Designing a nanobody against a Rathayibacter S1 family peptidase

The target, an S1 family peptidase from Rathayibacter (possibly just one domain of it): MSVPIAGTGTPGVNEIFCTSGAKTGVNCTWGISALPPDAPANLLGARTWAGNVVSGDSGGPVSSRAGRLYGIISAGAGAETSMPDAMSYVPISKVFEEQFNYEIAPAG

The starting nanobody, numbered sequentially like the target: EVQLVESGGGLVQAGGSLRLSCVASGITVSDYIMAWYRQPPGNERDWVATIYDDYTDYADSVKGRFTVSRDNAKNTLYLQMNSLEPEDTATYYCWDLLNGIWGQGTLVTVSS

In silico complex, binder last:
């Protein structure tokens, strides 16, 4: 895993932040919102007023406009849900917990 | 409870101006990403403008004609609409991104 350039964190309640998807590129019109209804309950939600994420963006970073890593894109909400401009993302703390546990278990 | 109440809509001739207001309760508008949308008759709701702190952004169709602003002392969001065109006829809604809350809307009719 690469070292985060600007550190890690969680977006502020009203912070405008970005996604960098392999298909859609950089989109910095996101804010925190409720989790999409079709997303796993343990993920976090975001909503955009311009653009969205699509299949193929999964795994791309969710970051501050200054490059602070917040997590990774999971999925956009389905077009027929009540939240068609929303996505779910995996918080970076959850990614590190899984990676850390994986790396230390064999050395134990 | 979060409530958003729009006002200021009405009938105006093409080329005219209107200022819409959105009074909020249950939230402080300066602390949230807020937006204006509009729904033309028989069409889907379209994004118009977004504001948070010093950040503003506009749909291409309204850039240069519409200005979003706020008055924090009155907890009110504004949309100044200039050089109005018949295509701007719509019900205008303010919107709170975090909670996904819409106001009841205010109708703007632009006559030719």
């Amino acid at each position: 895993m690469s070292v985060p350039i600007a550190g890690t964190g969680t977006p502020g309640v009203n912070e405008i932040f970005c996604t960098s998807g392999a298909k859609t590129g950089v989109n910095c019109t996101w804010g925190i919102s409720a989790l999409p209804p079709d997303a796993p309950a343990n993920l976090l939600g975001a909503r955009t007023w311009a653009g969205n994420v699509v299949s193929g963006d999964s795994g791309g970073p969710v970051s501050s406009r200054a490059g602070r890593l917040y997590g990774i894109i999971s999925a956009g909400a389905g077009a027929e849900t009540s939240m068609p401009d929303a996505m779910s993302y995996v918080p970076i703390s959850k990614v590190f917990e899984e990676q850390f546990n994986y790396e230390i278990a064999p050395a134990g | 409870e979060v409530q958003l109440v729009e006002s200021g809509g009405g009938l105006v001739q093409a080329g005219g101006s209107l200022r819409l207001s959105c009074v909020a309760s249950g939230i402080t508008v300066s602390d949230y990403i807020m937006a204006w949308y509009r729904q033309p008759p028989g069409n889907e709701r379209d994004w118009v403008a977004t504001i948070y702190d010093d950040y503003t952004d506009y749909a291409d169709s309204v850039k240069g004609r519409f200005t979003v602003s706020r008055d924090n002392a009155k907890n009110t969001l504004y949309l100044q609409m200039n050089s109005l065109e018949p295509e701007d006829t719509a019900t205008y809604y303010c919107w709170d991104l975090l909670n996904g809350i819409w106001g009841q809307g205010t109708l703007v009719t632009v006559s030719s």

All structures and binding effects here come from a prediction model, with nothing measured in a lab.

1. The first mutant combines I33F in CDR1 with Y55K in CDR2. In the starting design, our initial reference, I33 rests against the target's N14, I16 and W49, and Y55 shares the last two. Predicted classification: strongly affinity-reducing. The model cannot place this mutant reliably. Crowding by phenylalanine or a charged lysine beside a greasy patch could each be responsible.

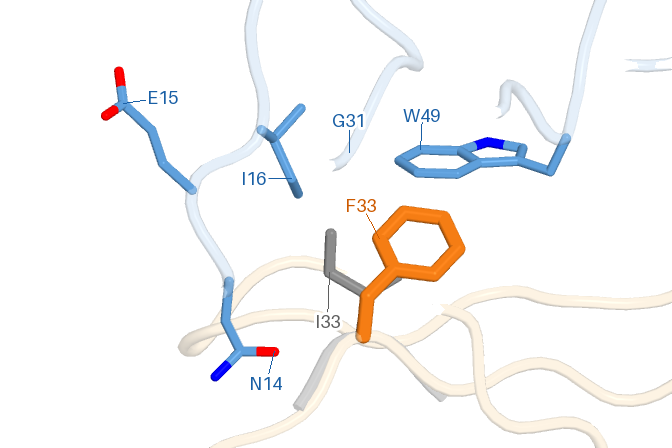
I33F laid onto the reference pose near target N14, I16 and W49, with the old side chain gray, the new one orange and target residues blue. Throughout, dashed lines are the polar contacts of just the one model drawn; the text counts only contacts that most of the models share.

2. I33T comes with L97V in CDR3, where the leucine lies against target G31, R47 and W49. As a result of the pair, predicted affinity decreases sharply. No trustworthy pose emerges. Both replacements are smaller, so they may leave gaps around the target's W49.

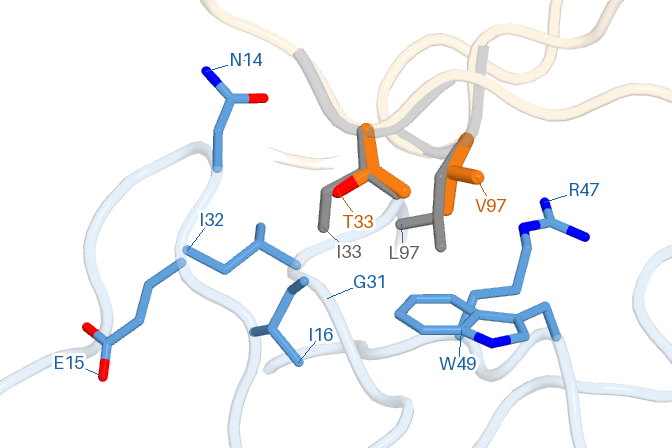
L97V and I33T laid onto the reference pose, with target I16, G31, R47 and W49.

3. D31G changes a CDR1 residue whose backbone hydrogen-bonds to target N14, and Y52L replaces a CDR2 ring that leans on the same asparagine. Honestly, this mutant looks like an improvement in predicted binding. The backbone bond survives, since it needs no side chain, and L52 meets the target's I16 instead of N14. Shedding a charge or a bulky ring may ease the fit, though neither substitution is tested alone. Both enter the reference.

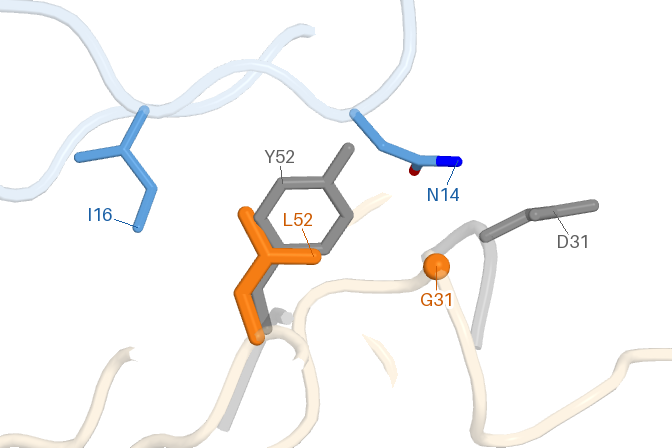
Y52L and D31G beside target N14 and I16.

4. I33F returns, now with L52I. In the reference, I33 touches target I16 and W49, and L52 touches I16. With these two, binding drops steeply, per the model. There is no dependable pose to inspect. Both mutants carrying F33 fare badly, which suggests a ring is too large here, but L52I may contribute.

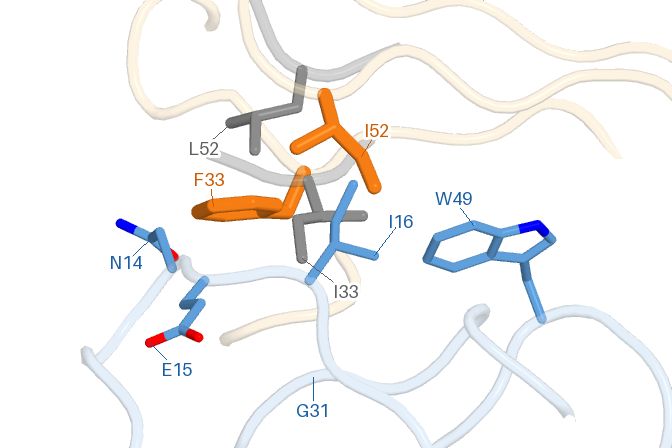
I33F and L52I laid onto the reference pose, near target N14, I16 and W49.

5. I33S alters the same contact with target I16 and W49, while N99R replaces a CDR3 residue that only grazes target R47. Predicted classification: strongly affinity-reducing. The binder's placement becomes uncertain. Serine offers little nonpolar surface, and the added arginine could repel the target's own.

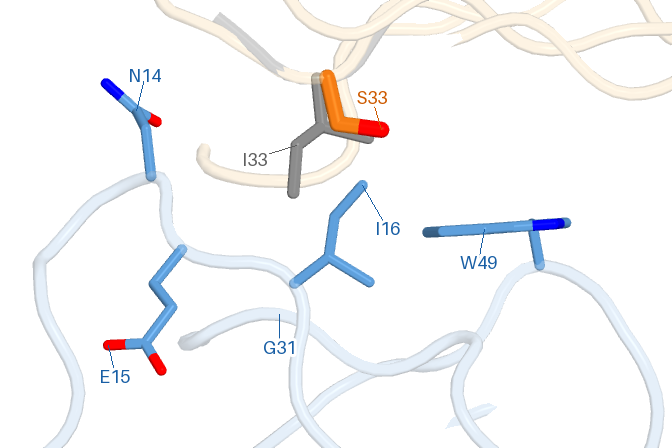
I33S laid onto the reference pose, facing target N14, I16 and W49.

6. G31L and D57W both add bulk. The binder's G31 holds the backbone bond to target N14, and D57 in CDR2 brushes target T29 and W49. As a result of these substitutions, modelled affinity decreases greatly. The model settles on no convincing arrangement, perhaps because the edges of the interface cannot accommodate one or both larger side chains.

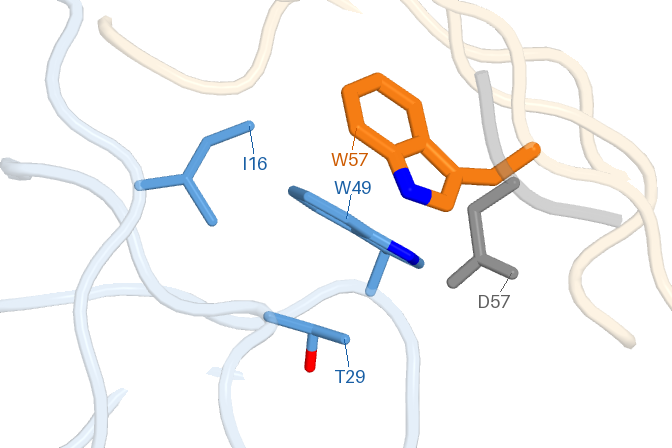
D57W with target I16, T29 and W49.

7. G31F puts a ring on the residue bonded to target N14, and I33V trims one carbon from the side chain touching target I16 and W49. Honestly, the prediction looks like a big step backward. Again the pose is unreliable. Valine is a mild change, but with phenylalanine arriving alongside it, we cannot tell whether that lost carbon matters.

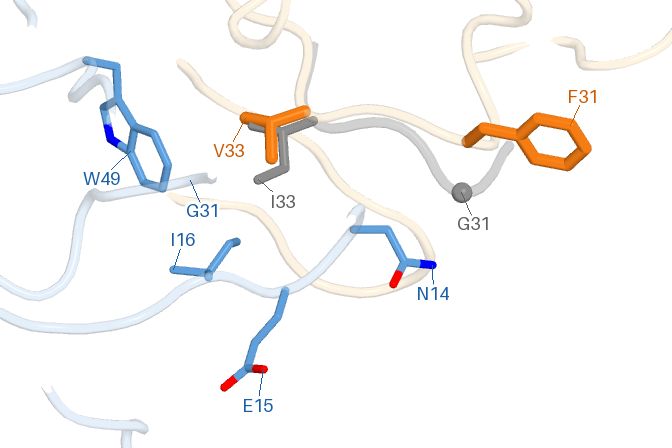
I33V and G31F near target N14, I16 and W49.

8. G31N and Y32N change neighbors in CDR1, where the glycine's backbone bonds to target N14 and the tyrosine only just reaches it. With both asparagines, binding drops, per the model. N31 keeps a faint touch on N14 without the hydrogen bond, and N32 has no lasting target contact. The loop may be shifting, possibly because glycine allows a backbone shape that suits it better.

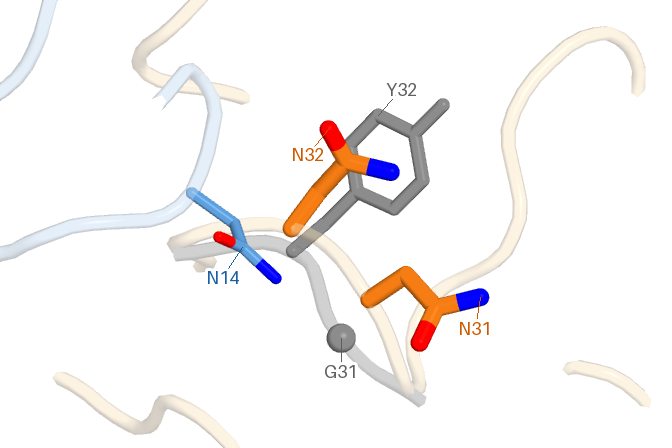
G31N and Y32N beside target N14.

9. Y32K replaces that same tyrosine at the fringe of target N14, and L52G removes the side chain lying against target I16. Predicted classification: affinity-enhancing. K32 still just skims N14, and G52 makes no steady contact, so these positions offer no obvious explanation. Less bulk may let the surrounding loops settle: in this model the binder's T50 hydrogen-bonds to target W49, and the backbone of its L97 to target R47. Both substitutions join D31G in the reference.

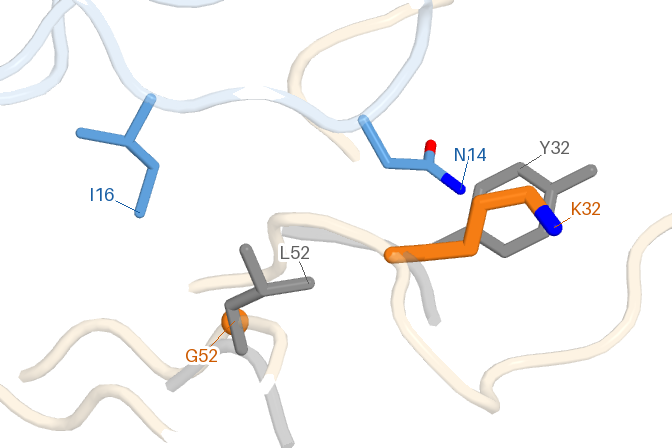
L52G and Y32K with target N14 and I16.

10. G31L is paired with L97I. The binder's G31 now only brushes target N14, while L97 nestles against target G31, R47 and W49 and makes its backbone bond to R47. As a result of the two changes, predicted affinity decreases sharply. No credible pose is found. Isoleucine matches leucine in size but branches closer to the backbone, which may spoil the fit. However, G31L also appears in another poor mutant and could be the cause.

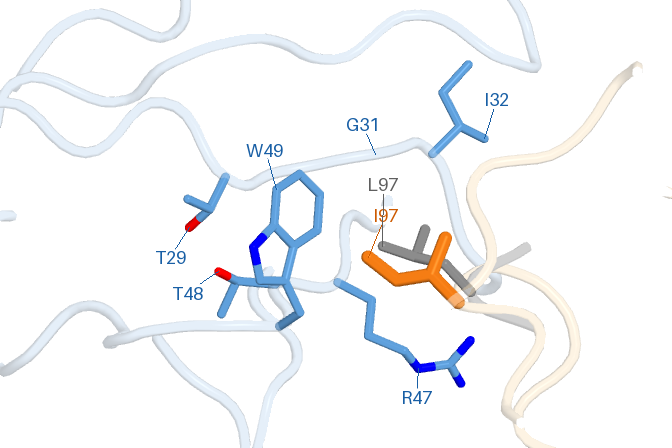
L97I laid onto the reference pose, among target G31, I32, R47 and W49.

11. L97N makes that well-surrounded leucine polar, and G100D adds an acid where CDR3 lightly touches target R47. Honestly, this mutant looks like a step backward for predicted binding. N97 hydrogen-bonds to the backbone of target I32, D100 forms a salt bridge with R47, and the binder's K32 comes to rest on target N14. But the leucine's packing is gone, and neighboring L98 loses its hold on target I32. The new contacts apparently do not repay the lost nonpolar ones.

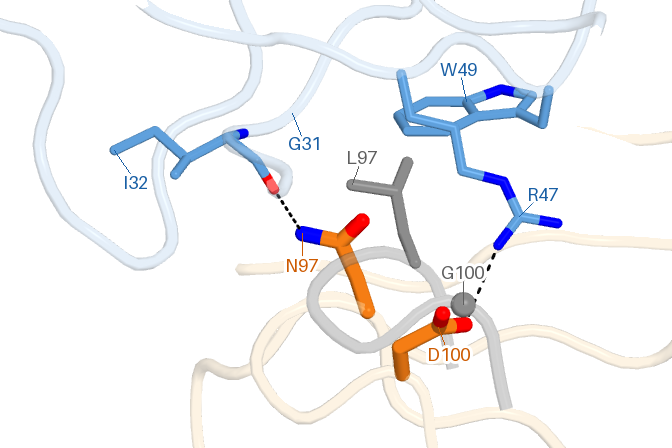
L97N and G100D with target G31, I32, R47 and W49.

12. T50K changes the CDR2 threonine that both touches and hydrogen-bonds to target W49. L98A shortens the CDR3 leucine covering target V13 and I32. With this pair, binding drops heavily, per the model. The complex is too uncertain to read contacts from. Lysine is probably too long for the threonine's place, and alanine too short to cover two hydrophobic side chains.

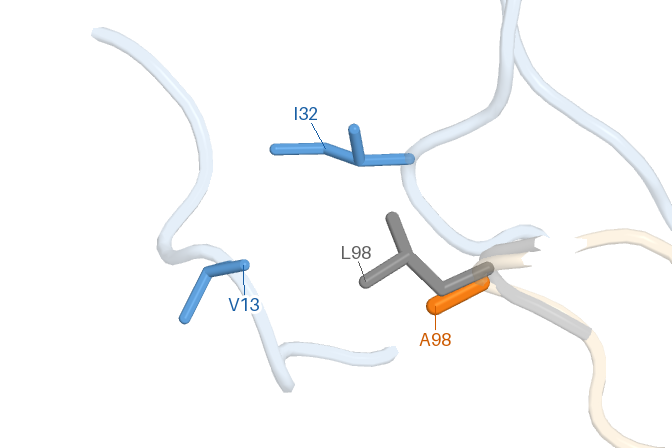
L98A opposite target V13 and I32.

13. L97V is tried with G100V, changing the leucine against target G31, R47 and W49 and the glycine that grazes R47. Predicted classification: strongly affinity-reducing. The model again finds no firm placement. As in mutant 2, valine may lack the reach of leucine, and replacing the glycine could also strain the loop.

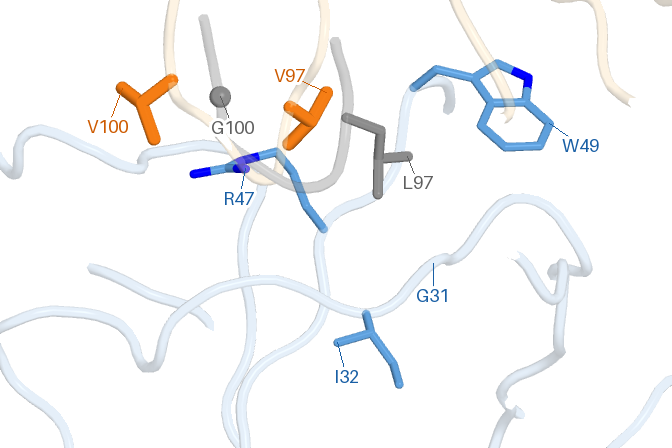
L97V and G100V laid onto the reference pose, near target G31, R47 and W49.

14. Y55R replaces the ring lying on target I16 and W49, and L97I reshapes the side chain against target G31, R47 and W49. As a result of these substitutions, expected affinity decreases greatly. The pose cannot be trusted. Both mutants with a positive charge at 55 do poorly, as do both with I97, consistent with a need for a ring at one position and leucine's shape at the other.

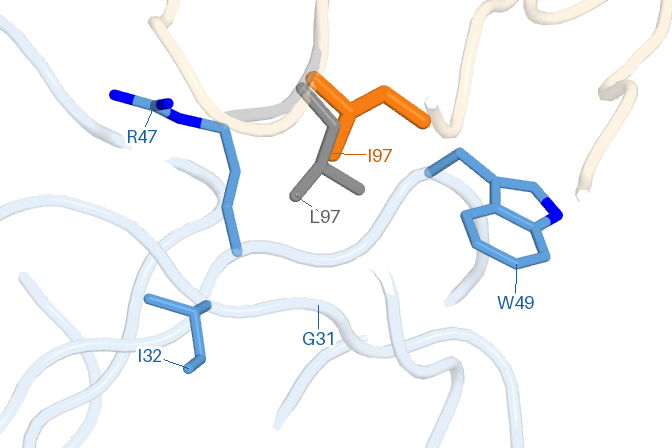
L97I laid onto the reference pose, beside target G31, R47 and W49.

15. Y55F removes only the hydroxyl from the ring on target I16 and W49, while L97N again replaces the leucine touching target G31, R47 and W49. Honestly, the predicted binding looks like a long step backward. F55 keeps both of its partners. N97 retains its contact and backbone bond with R47 but loses target G31 and W49. That loss is the likelier culprit, though a role for the hydroxyl cannot be excluded.

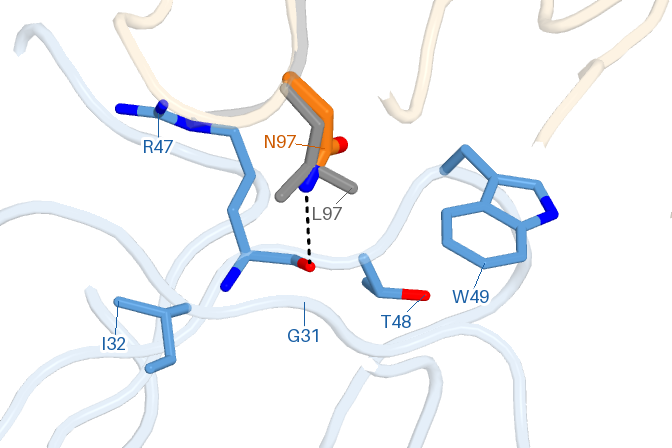
L97N with target G31, R47 and W49.

16. T50F swaps the threonine bonded to target W49 for a ring, and G100S adds a small side chain at the margin of target R47. With these in place, binding drops sharply, per the model. No reliable pose results. Phenylalanine has no side-chain hydrogen-bonding group and may crowd the tryptophan, although the lost glycine could matter too.

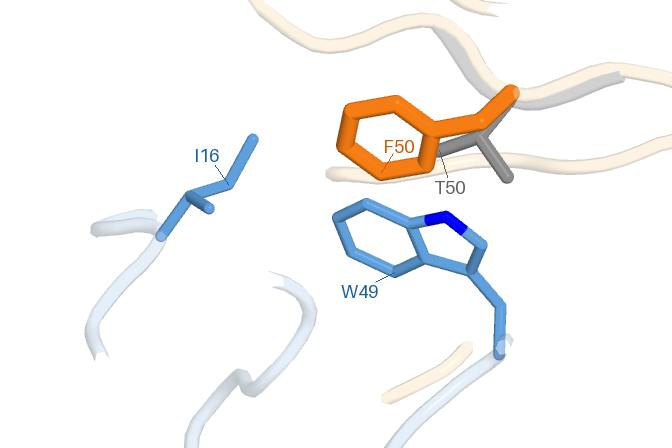
T50F laid onto the reference pose, next to target I16 and W49.

17. T50N changes the same partner of target W49, and N99L replaces the asparagine that skims target R47. Predicted classification: strongly affinity-reducing. The model cannot dock this mutant with confidence. Asparagine can hydrogen-bond, but it may miss threonine's geometry and lacks its methyl group. The share due to N99L is unknown.

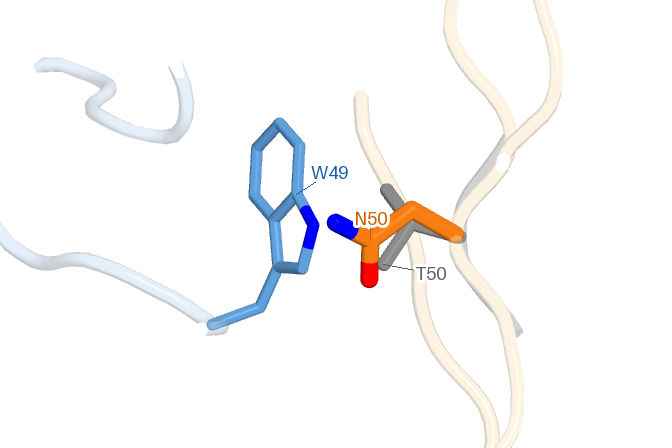
T50N laid onto the reference pose, beside target W49.

The best design overall is mutant 9, which differs from the start by D31G, Y32K and Y52G. Its predicted binding is far better than the starting design's, although its modelled interface is only moderately confident.

Its sequence: EVQLVESGGGLVQAGGSLRLSCVASGITVSGKIMAWYRQPPGNERDWVATIGDDYTDYADSVKGRFTVSRDNAKNTLYLQMNSLEPEDTATYYCWDLLNGIWGQGTLVTVSS

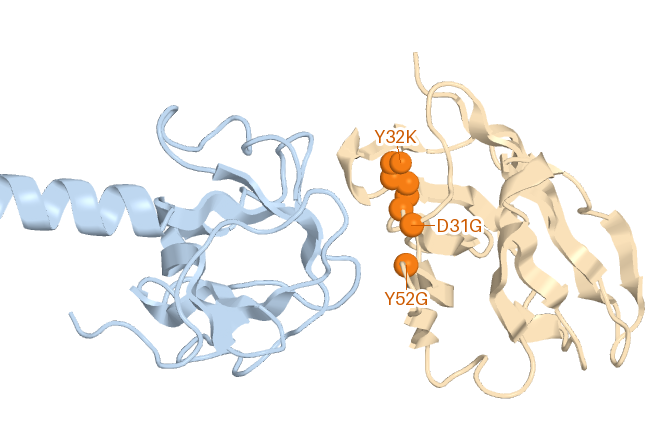
The final complex, with the target pale blue, the binder pale orange and the side chains that differ from the start as orange spheres.

The predictions favor a binder that surrounds the target's W49 with closely fitted, mostly nonpolar side chains. The binder's I33 and Y55 cover both W49 and I16, with I33 also reaching N14. Its compact T50 adds a hydrogen bond to W49, while in the framework W47 lies against that tryptophan and Y37 bonds to its backbone. In CDR3, W95 and L97 span target R47 and W49, L97 also meets target G31 and bonds to R47 through its backbone, and L98 covers target V13 and I32.

The favored choices are therefore isoleucine at binder position 33, threonine at 50, an aromatic ring at 55 and leucines at 97 and 98. The predicted gains come at the periphery, with glycine at 31 and 52 and lysine at 32. The models argue against bulk at 31, positive charge at 50 or 55, resizing or reshaping the central hydrophobic residues, and trading their packing for polar contacts. Because every mutant carries two substitutions, these preferences are inferred from pairs, and no single change is isolated.